# Mutations in a nanobody designed against holo-[acyl-carrier-protein] synthase

Target, from a candidate division WOR-3 bacterium: MTLFKMISVGVDIVSVRRISFLIEKYGNRFLERVYSKRERNYCNGKKDPPICFAGKFAAKEAVIKALSLKNVSLKNIEILNSDGAPFVVVNGEVINGVSISVSHERDFAVAVCAFIKEV

Starting nanobody (VHH): EVQLVESGGGLVQAGDSLRLSCTASGRTSGIKLMAWFRQAPGKEREFVSVILPFIGLTDYADSVRGRFSISADSAKNTVYLQMNSLKPEDTAVYYCAVTNYLTGSTYFEPEDYDHWGQGTQVTVSS

Computed backbone of the complex, before any changes:
Amino acid sequence: MTLFKMISVGVDIVSVRRISFLIEKYGNRFLERVYSKRERNYCNGKKDPPICFAGKFAAKEAVIKALSLKNVSLKNIEILNSDGAPFVVVNGEVINGVSISVSHERDFAVAVCAFIKEV
Amino acid sequence: EVQLVESGGGLVQAGDSLRLSCTASGRTSGIKLMAWFRQAPGKEREFVSVILPFIGLTDYADSVRGRFSISADSAKNTVYLQMNSLKPEDTAVYYCAVTNYLTGSTYFEPEDYDHWGQGTQVTVSS
């Protein structure tokens, strides 16, 4: 019997201006519903926090798509960093076998999540 | 692709209530914004109300705030607009709109939405 490796990919794009608008409009009502305390502390330490928040939003959506997650709050899909490398925690559990890449261009953040599983 | 079907429009008297429904079908997971717009004859399509289901927040145009209420039933992929204390000025075709993306700047503009229903007529006589 030969095991195949399957790759699931998710991608998402988010406007930094839209994230800035939601932060300005709703403040912590938006931030606390979408981002964990650790994520908010991380992004609020950045030079331009809305860019960081947009990147994490896009990454959370990419994870949802790649893992086919259902009924999981965005707050509970954490995009965290260790030694500059991102890793994913879902409902408190570190997810192995995922790779995340986030890119920013002035007005947008794009994130890709690749998930490799044996079938 | 998402398809939207509005219902619940009709002819009513000033002061009456109506409830509009919009049911989404197709690829409905991940909808970020669900909104109602309206267009009166000879006027541009204007924002009425929005719900952001992923964070449970709502907003309204000033002209309808306090009279209209937006809600969603995620199990039925349906958004509702409860319209109370209707005025002749509310006469318009009402459109349901959605988007899966946070790529626009705000949520007040028709360009912020990428799927639209065919509209339902609401007529309020004086």
């Amino acid at each position: 019997m030969t095991l195949f490796k399957m790759i699931s990919v998710g991608v998402d794009i988010v406007s930094v201006r839209r994230i800035s608008f939601l932060i300005e409009k709703y403040g912590n009502r938006f931030l606390e519903r979408v981002y964990s305390k650790r994520e908010r502390n991380y992004c609020n330490g950045k030079k331009d926090p809305p860019i960081c928040f947009a990147g994490k939003f896009a990454a959370k959506e990419a994870v949802i798509k790649a893992l086919s997650l259902k009924n999981v709050s965005l707050k509970n899909i954490e995009i965290l960093n260790s030694d500059g490398a991102p890793f994913v925690v879902v409902n408190g559990e570190v997810i192995n076998g995922v790779s995340i890449s986030v890119s920013h261009e002035r007005d947008f953040a794009v994130a890709v999540c690749a998930f490799i599983k044996e079938v | 692709e998402v398809q939207l079907v509005e219902s619940g429009g009709g002819l009513v008297q000033a002061g009456d209530s109506l409830r509009l429904s919009c049911t989404a079908s197709g690829r409905t997971s991940g909808i970020k914004l669900m909104a109602w717009f309206r267009q009166a004859p000879g006027k541009e399509r204007e924002f009425v109300s929005v719900i952001l289901p992923f964070i449970g927040l709502t907003d309204y145009a000033d002209s309808v705030r306090g009279r209209f209420s937006i809600s969603a039933d995620s199990a039925k992929n349906t958004v509702y607009l409860q319209m109370n204390s209707l005025k002749p000025e509310d006469t318009a075709v009402y459109y349901c709109a959605v988007t899966n993306y946070l790529t626009g700047s705000t949520y007040f503009e028709p360009e912020d939405y990428d799927h639209w229903g065919q509209g339902t007529q609401v007529t309020v006589s004086s």

The site comprised target helix residues R17, R18, F21, L22, K25, Y26, R29, F30, R33, V34, F57, E61 and L74, and strand residues D12, I13, V14, S15 and F108. Numbering is sequential along each chain and follows no antibody scheme.

All structures and effects described here were computed, not measured. Each mutant was compared with the parent sequence, meaning the best design up to that point.

## 1. Position 55 in CDR2

The binder was mutated from I to A at position 55. The isoleucine had rested against target F30 and R33, and its backbone had hydrogen-bonded to R33.

The predicted grip on the target tightened, and this mutant became the parent sequence. A55 kept both interactions with R33, while binder F54 reached target F30, L52 met target L22, and the G56 backbone bonded to R33. Removing a branched side chain probably let the loop settle more favorably.

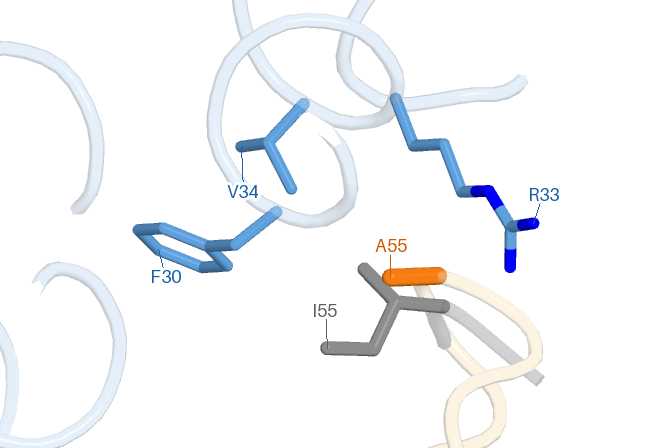
I to A at position 55 near target F30, R33 and V34, with the old side chain gray, the new one orange and target residues blue. These views use one predicted model apiece and draw its polar contacts as dashes; only those that persist from model to model count as bonds in the text.

## 2. Positions 52, 59 and 107

The mutations were L to W at position 52, D to A at position 59 and Y to F at position 107. Binder L52 had touched target L22, D59 had formed a salt bridge with target K25, and Y107 had contacted target F21 and hydrogen-bonded to Y26.

The combination was predicted to be strongly affinity-reducing and was dropped. No reliable binding arrangement emerged. Added bulk, the missing charge or the missing hydroxyl could each have contributed.

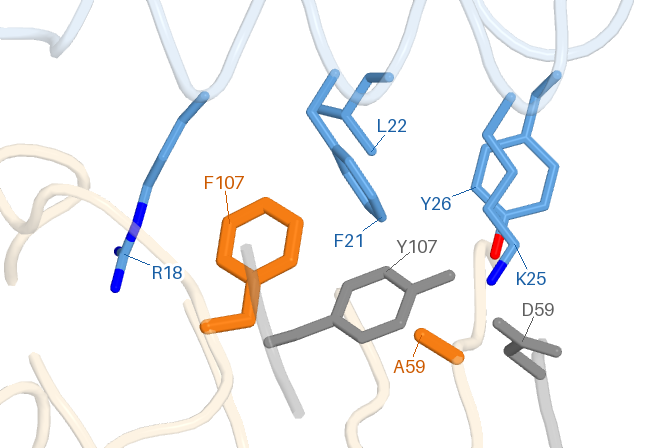
Y to F at position 107 and D to A at position 59, with target R18, F21, L22, K25 and Y26.

## 3. Positions 103, 108 and 112 in CDR3

This mutant combined T to L at position 103, F to Y at position 108 and D to E at position 112. Binder T103 had touched target I13 and F108, the binder's own F108 had lain against target F21, and D112 had paired with target R18.

Put simply, the binder was expected to stick more tightly, and all three mutations entered the parent sequence. L103 additionally reached target V14, Y108 added a hydrogen bond to target K25, and E112 kept the salt bridge. Binder S105 also bonded to target R17. The gain could not be assigned to any single mutation.

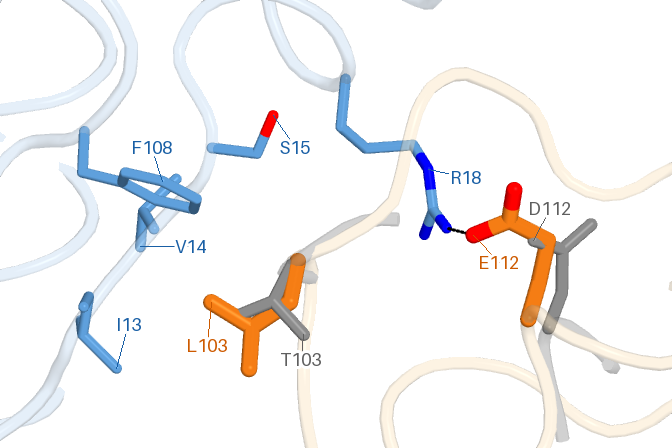
T to L at position 103 and D to E at position 112, with target I13, V14, S15, R18 and F108.

## 4. Position 103 in CDR3

L to T at position 103 restored the original residue. The leucine had contacted target I13, V14 and F108.

Binding was expected to stay about level with the parent sequence, so leucine was retained. Threonine lost V14 but held the other contacts. This suggested that the preceding gain owed more to position 108, position 112 or both.

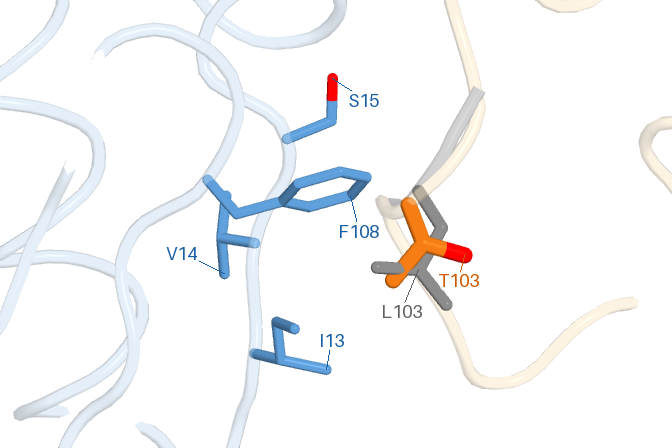
L to T at position 103, with target I13, V14, S15 and F108.

## 5. Position 56 in CDR2

G to Q at position 56 replaced a binder residue whose backbone had hydrogen-bonded to target R33.

The modelled grip neither tightened nor loosened appreciably, and glycine stayed. Q56 preserved the bond, although binder A55 no longer nestled against R33. A backbone interaction needs no particular side chain, which may explain the tolerance.

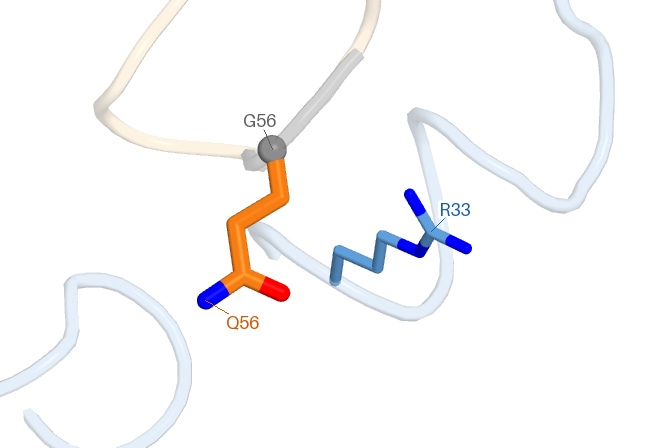
G to Q at position 56, with target R33.

## 6. Position 102 in CDR3

The next mutation was L to R at position 102. The leucine had lain against target R18 and F57 and shared a backbone-to-backbone hydrogen bond with target S15.

The mutation was predicted to be strongly affinity-reducing and was not kept. The model could not place this mutant with confidence. A long, positive side chain was probably ill-suited to a spot between an aromatic ring and another arginine.

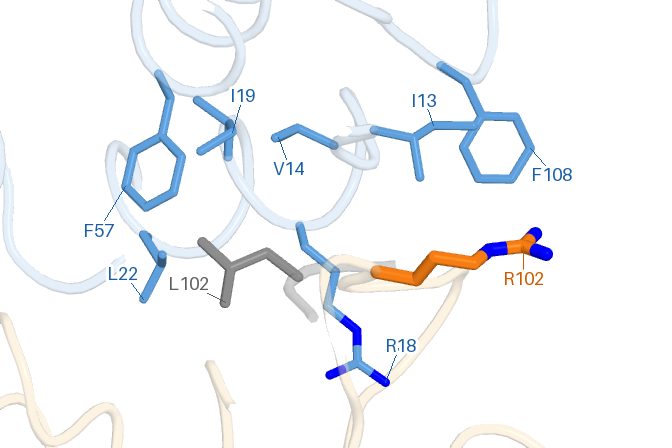
L to R at position 102, with target residues including I13, V14, R18, L22 and F57.

## 7. Position 57 in CDR2

The binder was mutated from L to K at position 57, where leucine had sat against target Y26, R29, F30 and R33.

In short, the mutant was expected to stick far less tightly, and leucine stayed. No dependable model of the complex was obtained. Lysine would have brought positive charge close to two arginines while giving up leucine's compact hydrophobic shape.

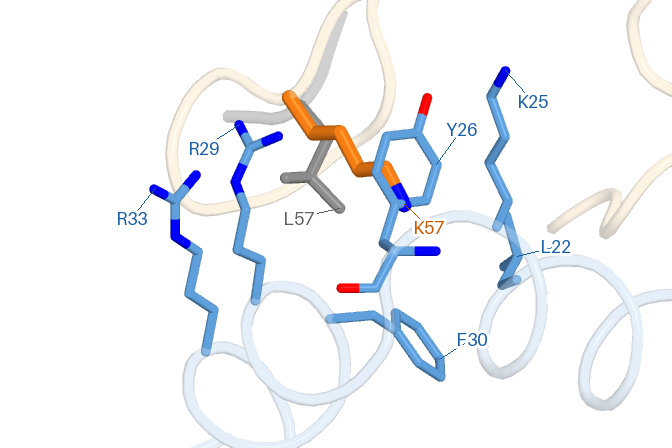
L to K at position 57, overlaid on the parent's pose, with target residues including Y26, R29, F30 and R33.

## 8. Position 52 in CDR2

L to F at position 52 enlarged the binder side chain that had touched target L22.

Binding was expected to decrease relative to the parent sequence, which was kept. F52 still met L22, but hydrogen bonds from binder G56, G104 and S105 to target R33, S15 and R17, respectively, disappeared. Binder D59 drew against target K25 and G104 bonded to target R18. The ring may have shifted both loops, consistent with limited room here.

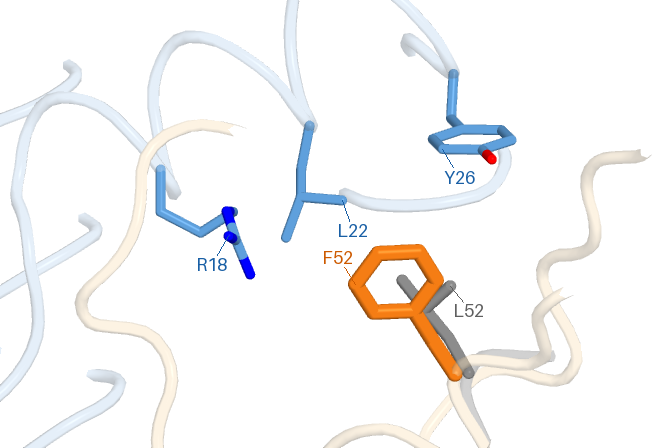
L to F at position 52, with target R18, L22 and Y26.

## 9. Position 107 in CDR3

Y to W at position 107 replaced a tyrosine that had contacted target F21 and Y26 and hydrogen-bonded to the latter.

The predicted grip loosened, and tyrosine was retained. W107 spread across target F21, L22, K25 and Y26 but lacked the hydrogen bond. Among other shifts, binder F54 left target F30 and T106 left F21. The broader contact apparently did not repay these losses.

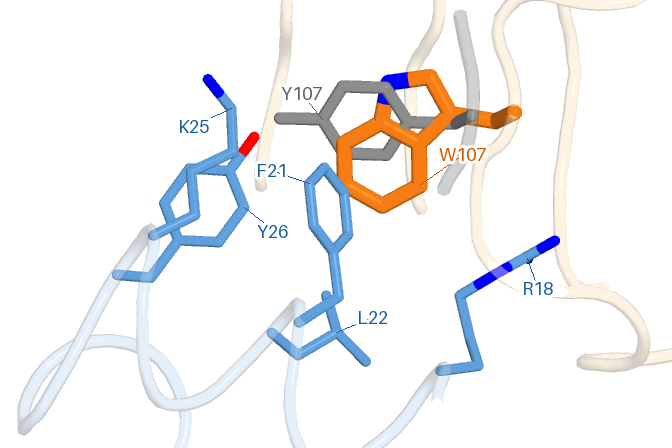
Y to W at position 107, with target R18, F21, L22, K25 and Y26.

## 10. Position 53 in CDR2

The mutation was P to T at position 53. The proline had made no consistent contact with the target.

The change was predicted to be affinity-enhancing and joined the parent sequence. T53 made no consistent contact either. Binder D59 drew against target K25, the G104 backbone bond moved from target S15 to R18, L103 left target V14, and Y107 lay less closely against target Y26. These shifts did not explain the gain, though removing proline's backbone constraint may have helped CDR2.

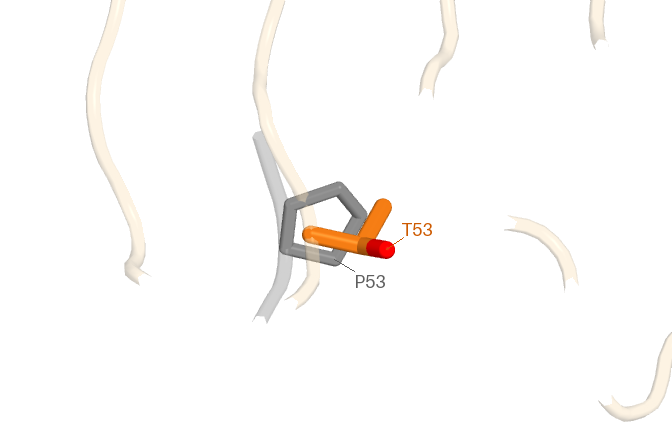
P to T at position 53, with no target residue near enough to be drawn.

## 11. Position 104 in CDR3

G to S at position 104 altered a binder residue whose backbone had hydrogen-bonded to target R18.

Put simply, the binder was expected to stick much as before, and glycine stayed. Serine kept the backbone bond and added a side-chain bond to R18, while binder L102 reached target V14. The new hydrogen bond may merely have replaced one with water.

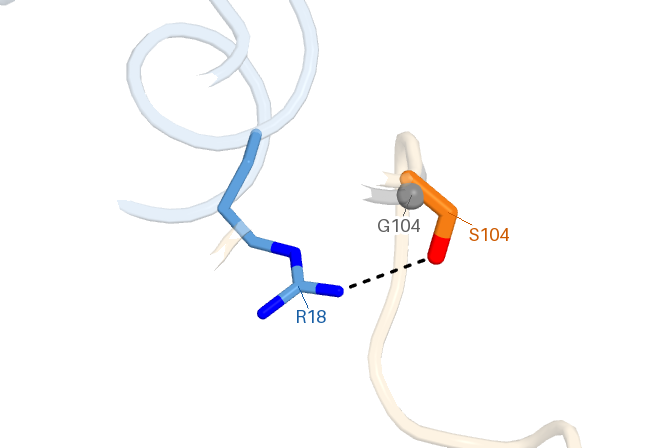
G to S at position 104, with target R18.

## 12. Position 57 in CDR2

L to F at position 57 replaced the leucine lying against target Y26, R29, F30 and R33.

Binding was expected to fall far below that of the parent sequence, and the mutant was discarded. The ring touched the same residues, but binder A55 lost its close contact with R33 and D59 with target K25, while F54 gained target L22. Hydrophobicity alone seemed insufficient, and leucine's size and shape probably mattered too.

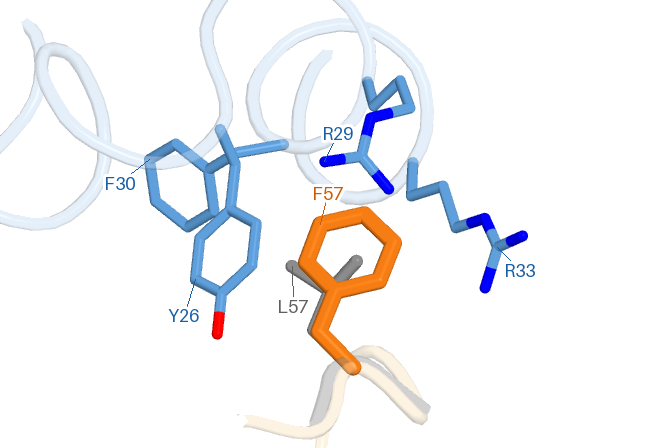
L to F at position 57, with target Y26, R29, F30 and R33.

## 13. Position 107 in CDR3

Y to S at position 107 removed the ring that had rested on target F21 and presented a hydroxyl to target Y26.

The modelled grip loosened, so tyrosine stayed. S107 only grazed target R18, and binder T106 again left F21. Together with the tryptophan mutant, this suggested that tyrosine suited the site by combining ring contact with a well-placed hydrogen bond.

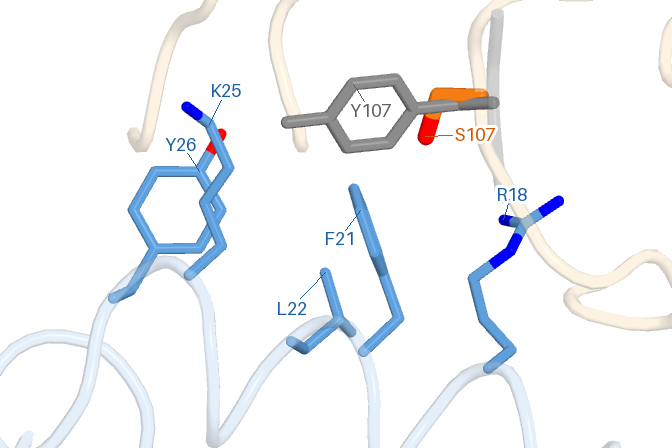
Y to S at position 107, with target R18, F21, L22, K25 and Y26.

## 14. Positions 102, 103 and 106 in CDR3

The mutations were L to D at position 102, L to F at position 103 and T to W at position 106. Binder L102 had touched target R18 and F57, L103 target I13 and F108, and T106 target F21. The leucine backbones had bonded to target S15, and the threonine backbone to R18.

The set was predicted to be strongly affinity-reducing and was dropped. D102 and F103 engaged only R18, and W106 made no lasting contact. Binder K32, L52 and Y108 also drew away from target F57, L22 and F21, respectively. CDR3 appeared to have slipped off the target strand, though no single mutation could be blamed.

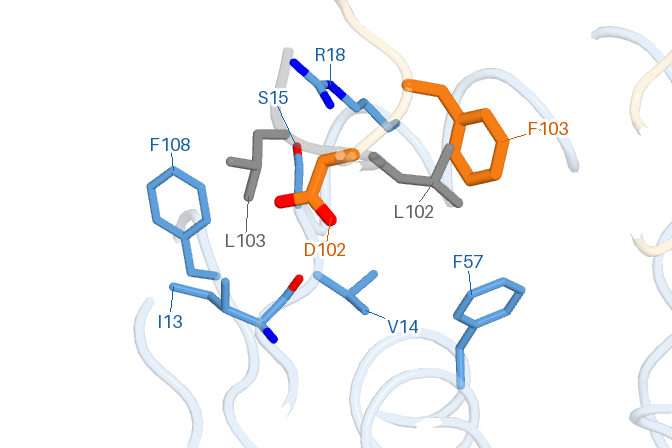
L to D at position 102 and L to F at position 103, with target I13, V14, S15, R18, F57 and F108.

## 15. Position 57 in CDR2

L to E at position 57 put an acid in place of the leucine touching target Y26, R29, F30 and R33.

In short, the mutant was expected to stick far less tightly and was not kept. E57 formed a salt bridge with R29 and still touched Y26, but lost F30 and R33; binder F54 gained target L22. Even a complementary charge apparently could not replace leucine's snug nonpolar fit.

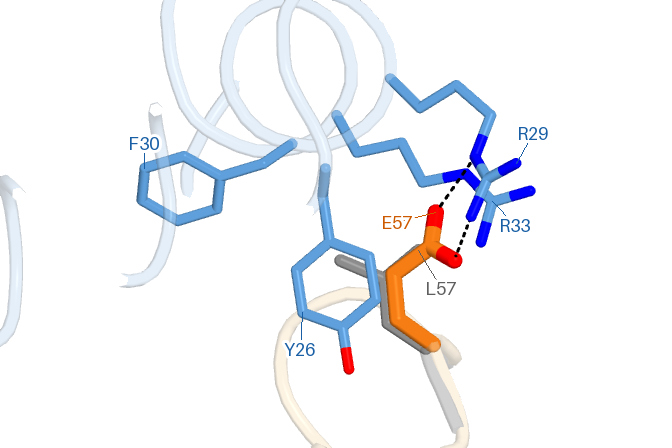
L to E at position 57, with target Y26, R29, F30 and R33.

## 16. Position 55 in CDR2

The binder was mutated from A to Q at position 55. The alanine had rested against target R33 and bonded to it through the backbone.

Binding was expected to drop sharply relative to the parent sequence, so alanine stayed. The mutant could not be reliably positioned on the target. With alanine also favored over isoleucine, space here seemed tight, and glutamine's polar amide may have added a penalty.

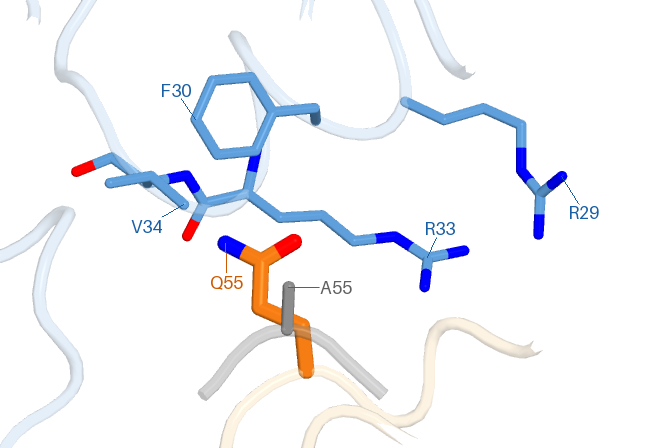
A to Q at position 55, overlaid on the parent's pose, with target R29, F30, R33 and V34.

## 17. Position 54 in CDR2

F to L at position 54 replaced a ring that had sat among target F30, V34, F57 and L74.

The predicted grip loosened greatly, and phenylalanine was retained. L54 touched only L74. It was probably too small to span this hydrophobic pocket, and it offered no ring to the target's aromatic residues.

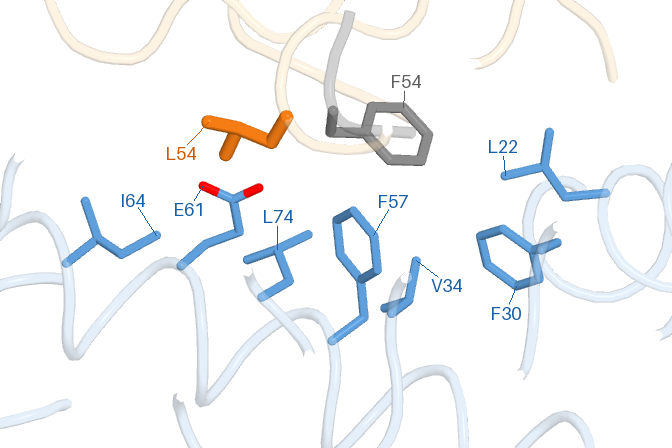
F to L at position 54, with target residues including F30, V34, F57 and L74.

## The resulting design

Mutant 10 was the best overall, with a confidently modelled interface and far better predicted binding than the start. It carried P to T at position 53, I to A at position 55, T to L at position 103, F to Y at position 108 and D to E at position 112.

Final nanobody: EVQLVESGGGLVQAGDSLRLSCTASGRTSGIKLMAWFRQAPGKEREFVSVILTFAGLTDYADSVRGRFSISADSAKNTVYLQMNSLKPEDTAVYYCAVTNYLLGSTYYEPEEYDHWGQGTQVTVSS

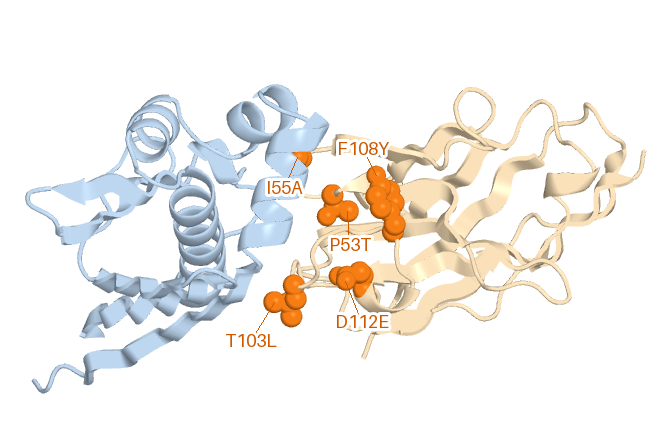
The whole final complex, with the target pale blue, the binder pale orange and side chains that differ from the start as orange spheres.

## What the predictions favored

In CDR2, the predictions favored closely fitted nonpolar side chains: F54 in the pocket formed by target F30, V34, F57 and L74, L57 against target Y26, R29, F30 and R33, and L52 at target L22. Alanine was preferred at binder position 55, and threonine over proline at position 53.

In CDR3, they favored L102 against target R18 and F57, with its backbone bonded to target S15, and Y107 bridging target F21 and Y26. Binder Y108 and E112 were adopted together and never tested separately. Salt bridges from binder K32, D59 and E112 to target E61, K25 and R18, respectively, complemented the nonpolar contacts, although none was removed in isolation. Binder positions 56, 103 and 104 tolerated the single substitutions tried.

The models argued against extra bulk at binder positions 52, 55, 57 and 107, smaller side chains at 54 and 107, either charge at 57, and arginine at 102. An added hydrogen bond or salt bridge was not enough on its own to improve predicted binding.